# Mutating a minibinder against a Wolinella succinogenes protein

The target was the L-asparaginase N-terminal domain-containing protein from Wolinella succinogenes.

Target sequence: MITVINTGGTFNKIYDKVKGELVIYPNCDVIEEVIAKSFYNNIDLRVTGLIYKDSLYMNDEDRAELLKKLELVQTRDVVVVHGTDTMDVSAEYIRTHAPHIAASKRIIFTGAMKPYTIEPAEATSNLTLAIGFLLYAEPKSGIYVAMNGVLGEAEKIVKDRTSGKFIFA

Starting binder: HHNDPAYQRAKAERMRRLRALAREVKRMMEGGEDAAYVIQLIRQHFLQVWENDEHTFLMKLIHFVEEAAASGDVARFSRKAEELIRQ

In silico complex, binder last:
């Protein structure tokens, strides 16, 4: 059993023709659509959401809410769908404020730099990579990132701001 | 931190490409080009951009082409495209 926690990010953006903007709605509809279209209910997933922000606009209260959610979920295995700009900040927040969670759970952050509703390949690939890692790689407890074919411990991966690529640092 | 000169140069180059695309799309629509072909051309540029304002630029341009195809009002399209280019 894997819990998918949706916090928002570009993965979840939908173009609003009336506003002329990309918008993150406070729901999990995009995540549920990816799951329905990609996995055909073959994987036992629980989906929940909170925050619903571009990660650039997340603050310490948001990260505390994420941490509280992680305390409450019953599953060992967790995927966090999160915006890419401060994914590392959220991972570090958990590691430093709740090392007991990092020691007992397998938490993997993922997201996308292109909205699923505009271009589905990246978002689908990243979510699948994260889920596959938890199901089949038998990782140790800890905090991980899976983005665009790059996977590893969160503290060893950064987003290169010039290229937009995730790389080992 | 958007103060990195390398980041700023890369961003500026992507925006120049988007504005050049919008100018080409404007010429194509004014010349009566097929809207579906123009939209396909715009969609190819999503592979080259990563940021919210870049994605918004491309989605606005697609939406303007769609409106023009539905209404036949190319003059309105041209004004909207020009406003977008000037941003």
């Amino acid at each position: 059993m894997i819990t998918v926690i949706n916090t928002g990010g570009t993965f979840n953006k939908i173009y609003d023709k009336v506003k002329g903007e990309l918008v993150i709605y406070p729901n999990c509809d995009v995540i549920e659509e990816v799951i329905a279209k990609s996995f055909y209910n073959n994987i036992d997933l629980r989906v929940t959401g909170l925050i619903y922000k571009d990660s650039l606009y997340m603050n310490d209260e948001d990260r505390a809410e994420l941490l509280k959610k992680l305390e409450l979920v019953q599953t060992r295995d967790v995927v966090v769908v999160h915006g890419t700009d401060t994914m590392d900040v959220s991972a570090e927040y958990i590691r430093t404020h709740a090392p007991h969670i990092a020691a007992s759970k397998r938490i993997i952050f993922t997201g996308a730099m292109k909205p699923y509703t505009i271009e589905p390949a990246e978002a689908t690939s990243n979510l699948t990579l994260a889920i596959g890692f938890l199901l089949y790689a038998e990782p140790k407890s800890g905090i991980y990132v899976a983005m665009n074919g790059v996977l590893g411990e969160a503290e060893k991966i950064v987003k290169d701001r010039t290229s937009g690529k995730f790389i080992f640092a | 931190h958007h103060n990195d000169p390398a980041y700023q140069r890369a961003k500026a180059e992507r925006m120049r490409r988007l504005r050049a695309l919008a100018r080409e799309v404007k010429r194509m629509m004014e010349g009566g080009e097929d809207a579906a072909y123009v939209i396909q051309l715009i969609r190819q540029h999503f592979l080259q951009v990563w940021e919210n304002d870049e994605h918004t630029f491309l989605m606005k341009l697609i939406h303007f082409v769609e409106e023009a195809a539905a209404s036949g009002d190319v003059a309105r399209f041209s004004r909207k495209a020009e406003e977008l280019i000037r941003q």

All structures here were computed rather than measured, so read every effect on binding as a prediction.

## Design 1: Asn52Thr

Predicted binding after Asn52Thr was on par with that of the starting binder, which remained the template, meaning the best design so far. In helix 3, Asn52 hydrogen-bonded to the target's Lys13, and threonine did too. Elsewhere, the binder's Tyr7 came to rest against target Arg161. Either small polar side chain apparently suited the lysine.

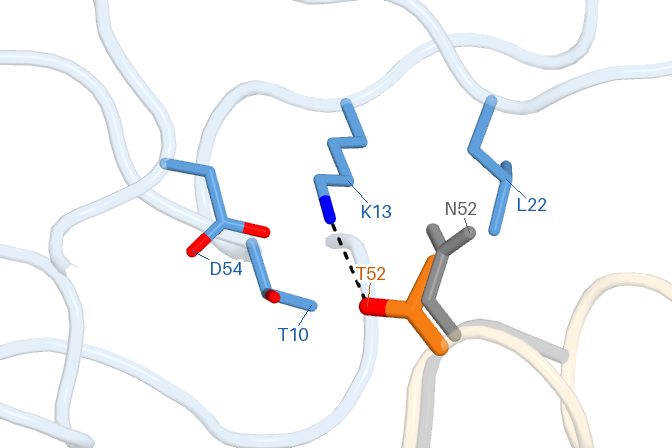
Asn52Thr with target Thr10, Lys13, Leu22 and Asp54, showing the old side chain in gray, the new one in orange and target residues in blue. Dashes in these pictures mark polar contacts in a single prediction; the text follows the consensus of the predictions, so the two can differ.

## Design 2: His1Tyr

Set against the template, His1Tyr matched it in predicted binding and was not kept. The N-terminal histidine only grazed the target's Arg161, whereas tyrosine packed against it. Aromatic rings often pair well with arginine, but a contact from a potentially mobile chain end may be worth little.

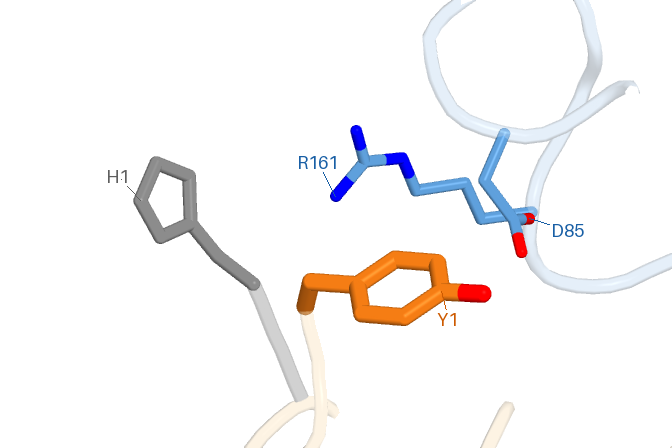
His1Tyr with target Asp85 and Arg161.

## Design 3: His63Gln

After His63Gln, the binder was predicted to bind more tightly, and this design became the template. His63, in helix 3, had rested against the target's Tyr15 and Lys17. Glutamine kept that packing and added hydrogen bonds to Tyr15 and the backbone of Lys17. Its flexible amide can both donate and accept hydrogen bonds, and probably reached partners that the rigid ring could not.

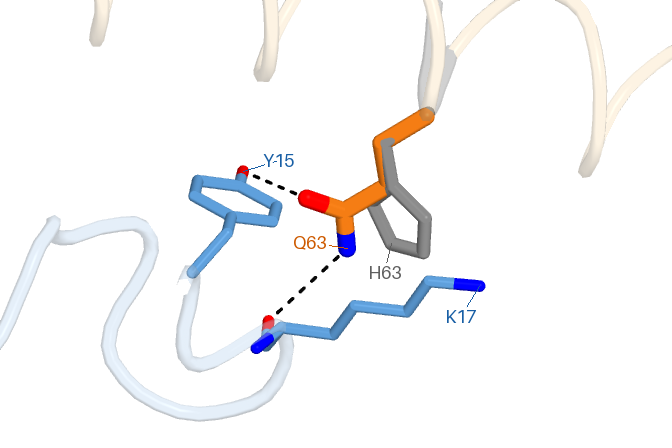
His63Gln with target Tyr15 and Lys17.

## Design 4: Phe46His

The complex bearing Phe46His was predicted to be looser than the template's, so phenylalanine stayed. Both rings leaned on the target's Ile118 from helix 2, and the binder's Asn52 gained contact with target Leu22. The likely problem was polarity: an isoleucine side chain offers histidine's nitrogens nothing to replace the water they give up.

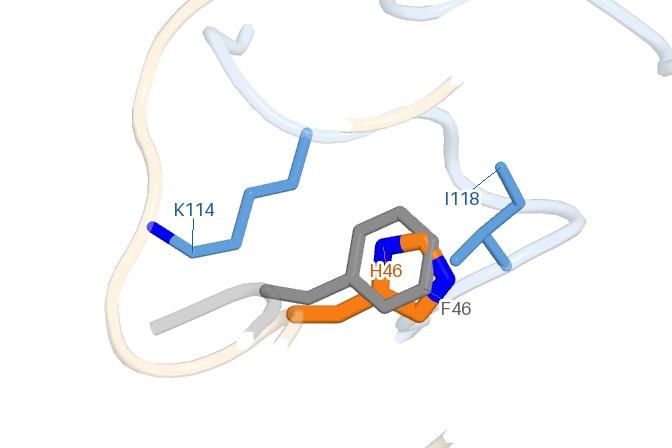
Phe46His with target Lys114 and Ile118.

## Design 5: Thr56Ser

Modelled binding after Thr56Ser was worse than the template's, and the mutation was dropped. Thr56, in helix 3, only brushed the target's Gly20 and Leu22. Serine brushed those and Glu21, while the binder's Trp50 gained packing against target Gly164. These contacts did not explain the loss.

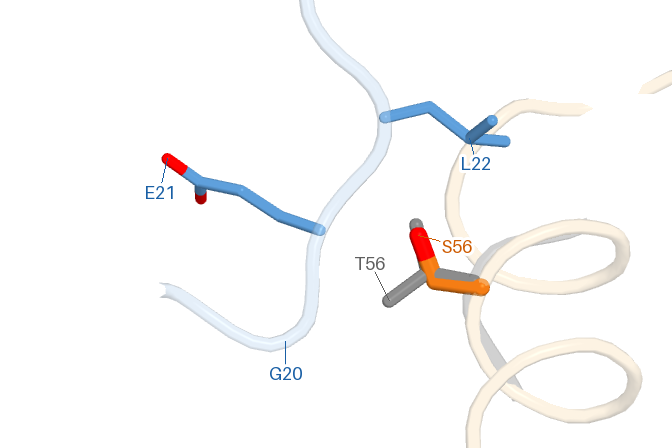
Thr56Ser with target Gly20, Glu21 and Leu22.

## Design 6: Tyr7Gln

Tyr7Gln came out level with the template in predicted binding and was not carried forward. In this template, Tyr7 of helix 1 made only glancing contact with the target's Arg161 and Thr162. Glutamine packed against both, and the binder's Trp50 again met target Gly164, but the closer fit brought no evident benefit.

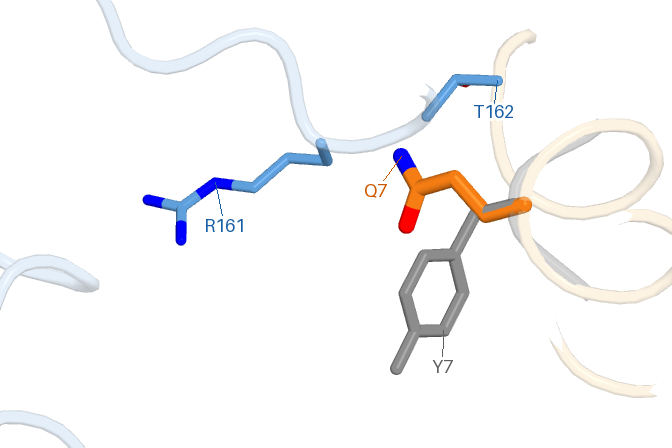
Tyr7Gln with target Arg161 and Thr162.

## Design 7: Lys60Ile + Glu66Pro

After Lys60Ile + Glu66Pro, the binder was expected to bind far more loosely, and neither mutation was kept. In the template's helix 3, Lys60 lay against the target's Gly20 and Glu66 formed a salt bridge with its Lys17. The mutant could not be placed reliably on the target, so there were no new contacts to interpret.

Proline lacks the backbone NH that a helix relies on and could not have kept the salt bridge, making it a natural suspect. However, neither mutation was tried alone, and the isoleucine may have contributed.

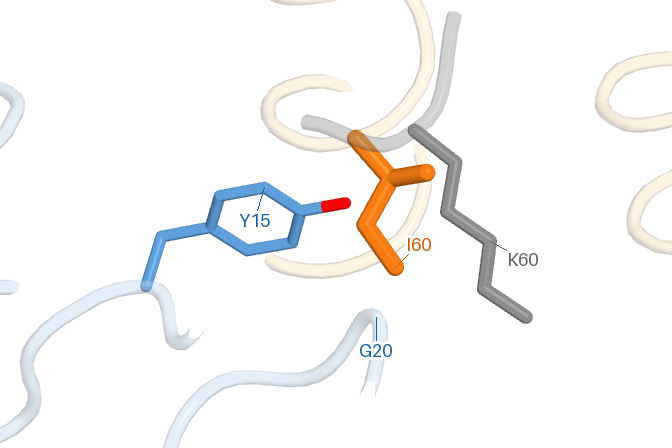
Lys60Ile with target Tyr15 and Gly20.

## Design 8: His55Ile

With His55Ile, the complex was predicted to be tighter, giving a new template that also carried Gln63. His55, in helix 3, had packed against the target's Leu22, Lys114 and Pro115 and hydrogen-bonded to the backbone of its Met113. Isoleucine gave up that bond but kept the packing. Leucine, proline and the stem of a lysine make a largely nonpolar surface, which plausibly preferred an aliphatic partner.

Changes elsewhere may also have helped. The binder's Tyr7 gained a backbone hydrogen bond to target Thr162, its Arg43 formed a salt bridge with target Glu119, and its Phe46 reached target Lys114.

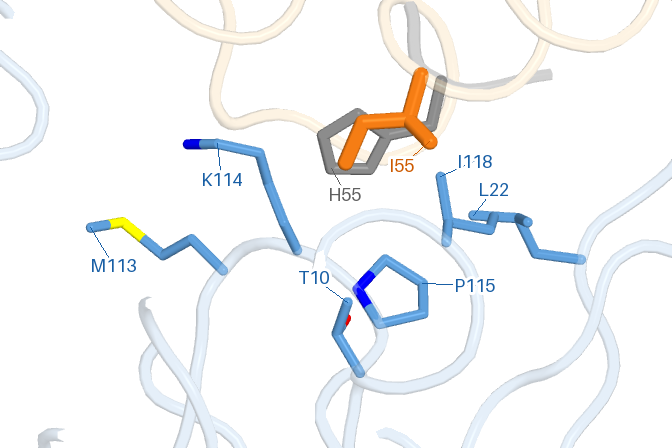
His55Ile with target residues including Leu22, Met113, Lys114 and Pro115.

## Design 9: Glu66Lys

Computed binding after Glu66Lys was weaker than the template's, so glutamate stayed. The salt bridge from helix 3 to the target's Lys17 disappeared, and the new lysine found no stable partner. Replacing an attractive charge pair with like charges was the likely cost.

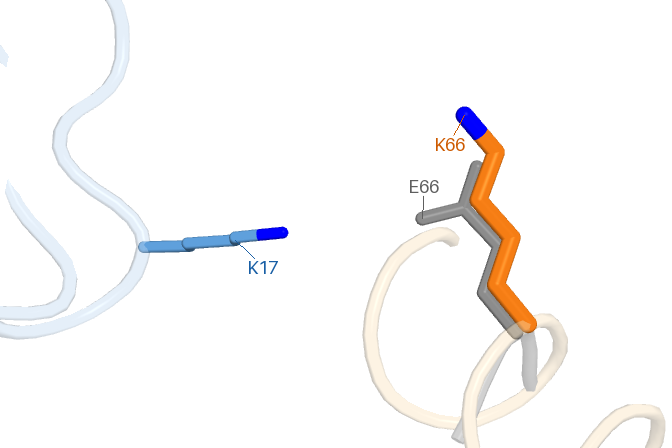
Glu66Lys with target Lys17.

## Design 10: Tyr7Trp

Tyr7Trp underperformed the template in predicted binding and was set aside. Tyr7 had packed against the target's Arg161 and used its own backbone to hydrogen-bond to target Thr162. Tryptophan packed against both, and hydrogen-bonded to the Arg161 backbone instead.

The binder's Phe46 gained a backbone hydrogen bond to target Lys114, while its Trp50 lost contact with target Gly164. The larger ring may have shifted the fit, but these mixed changes gave no clear cause.

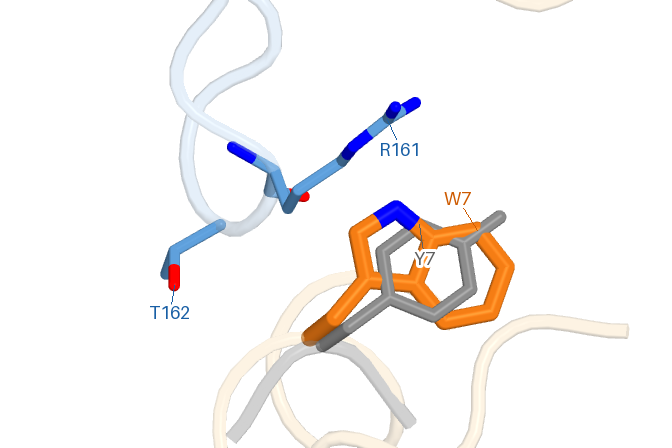
Tyr7Trp with target Arg161 and Thr162.

## Design 11: Glu51Ala

After Glu51Ala, the binder was predicted to hold the target more loosely, and the template stood. Glu51, in the loop before helix 3, only skimmed the target's Arg161, and alanine made no lasting contact. The backbone hydrogen bond from the binder's Tyr7 to target Thr162 was also lost. Opposite charges attract without close packing, so the glutamate may have mattered more than its light contact suggested.

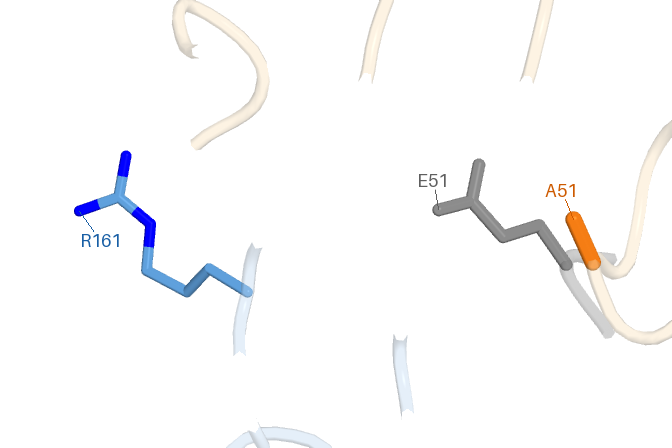
Glu51Ala with target Arg161.

## Design 12: Arg43Ile

The modelled complex with Arg43Ile was looser than the template's, so arginine was retained. From helix 2, Arg43 had hydrogen-bonded to the backbone of the target's Ile118 and formed a salt bridge with its Glu119. Isoleucine, short and nonpolar, made no persistent contact, which probably explained much of the loss. The binder's Phe46 also parted from target Glu119, and its Val49 lost a backbone hydrogen bond to target Lys114.

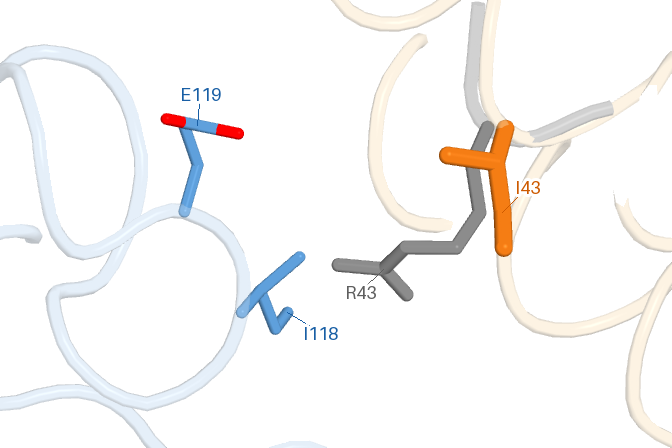
Arg43Ile with target Ile118 and Glu119.

## Design 13: Tyr7Gln + Ile55Trp

Predicted binding after Tyr7Gln + Ile55Trp was worse than the template's, and the pair was discarded. Gln7 hydrogen-bonded to the backbone of the target's Thr162 but lacked tyrosine's packing against target Arg161. Trp55 kept isoleucine's contacts with the target's Leu22, Lys114 and Pro115 and extended to its Thr10 and Ile118.

Around target Lys114, the binder gained backbone hydrogen bonds from Phe46 and Leu47 and packing from Trp50. However, its Phe46 no longer packed against target Lys114 or Glu119, and its Arg43 lost the salt bridge to Glu119. Tyr7Gln had been neutral on an earlier template, hinting that tryptophan's bulk was responsible, although Ile55Trp was never tried alone.

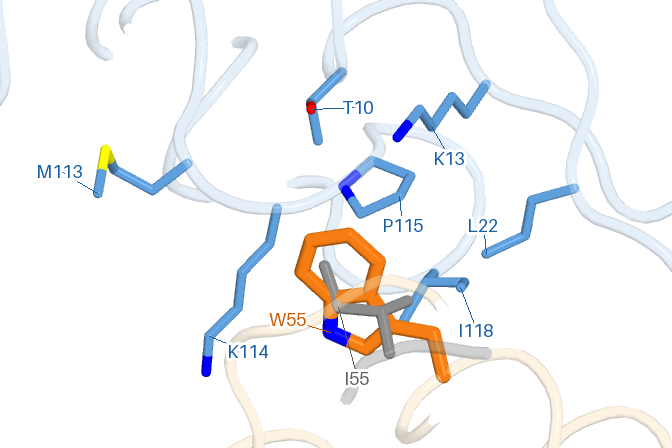
Ile55Trp with target residues including Thr10, Leu22, Lys114, Pro115 and Ile118.

## Design 14: Phe46Leu + Lys60Arg

Phe46Leu + Lys60Arg outperformed the template in predicted binding, and both mutations were carried forward. Phe46 had touched the target's Lys114, Ile118 and Glu119, whereas leucine kept only Ile118. Lys60 had lain against the target's Tyr15 and Gly20, and arginine stayed on Tyr15 while hydrogen-bonding to the Gly20 backbone.

Leucine plausibly preserved the useful nonpolar contact, while arginine's guanidinium group is well suited to a backbone carbonyl. Because the mutations arrived together, neither could be given the credit.

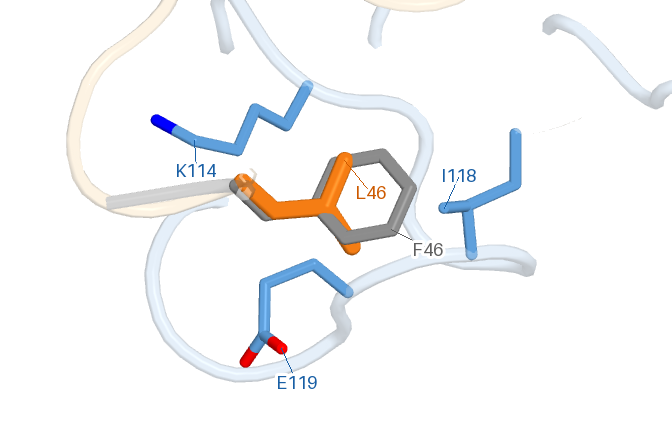
Phe46Leu with target Lys114, Ile118 and Glu119.

## Design 15: Ala6Met

After Ala6Met, the binder was expected to bind much as before, so the template was unchanged. Ala6, in helix 1, scarcely reached the target's Thr162, and the same was true of methionine. The longer side chain apparently found nothing more to grip.

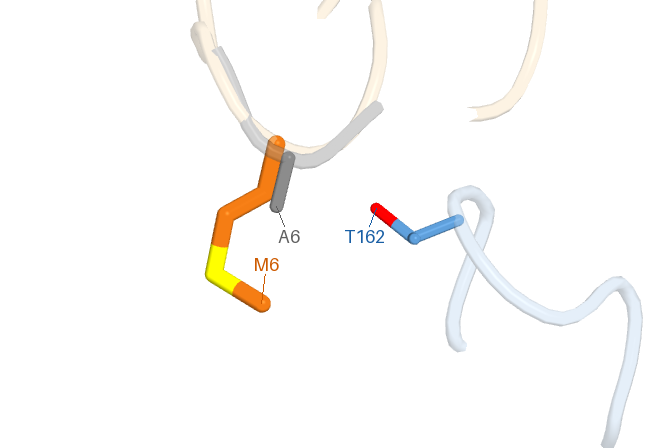
Ala6Met with target Thr162.

## The final design and what this target wants

The best design combined Phe46Leu + His55Ile + Lys60Arg + His63Gln. Its predicted binding was far better than the starting binder's, and its interface was modelled with confidence.

Final binder: HHNDPAYQRAKAERMRRLRALAREVKRMMEGGEDAAYVIQLIRQHLLQVWENDEITFLMRLIQFVEEAAASGDVARFSRKAEELIRQ

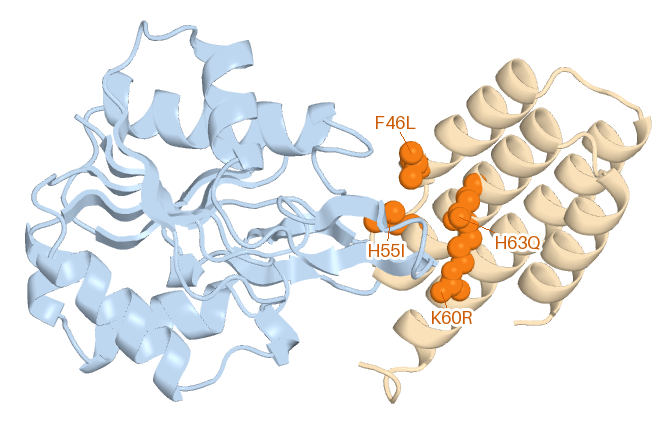
The whole final complex, with the target in pale blue, the binder in pale orange and the side chains that differ from the start as orange spheres.

The predictions favored moderately sized nonpolar side chains on the target's hydrophobic surface: binder Ile55 against Leu22, Lys114 and Pro115, and Leu46 against Ile118. The binder's Trp50 rested on target Met113, Ser163 and Gly164, and its Met59 on target Tyr15 and Ile118, though neither was varied.

Around these, they favored hydrogen bonding from binder Gln63 to target Tyr15 and the Lys17 backbone, and accepted asparagine or threonine at binder position 52 for target Lys13. Binder Arg60, tried only alongside Leu46, bonded to the target's Gly20 backbone. Complementary charges were preferred too, with binder Glu66 facing target Lys17 and binder Glu51 facing target Arg161, both as salt bridges in the final model. Binder Arg43 also appeared to matter, although it ended with only its hydrogen bond to the target's Ile118 backbone.

The predictions argued against removing or reversing those charges, and against histidine at binder position 46, serine at 56 and tryptophan at 7. Trp55, Ile60 and Pro66 appeared only in unfavorable pairs, so the case against each was less certain. Extra packing from binder positions 1 and 7 brought no predicted gain.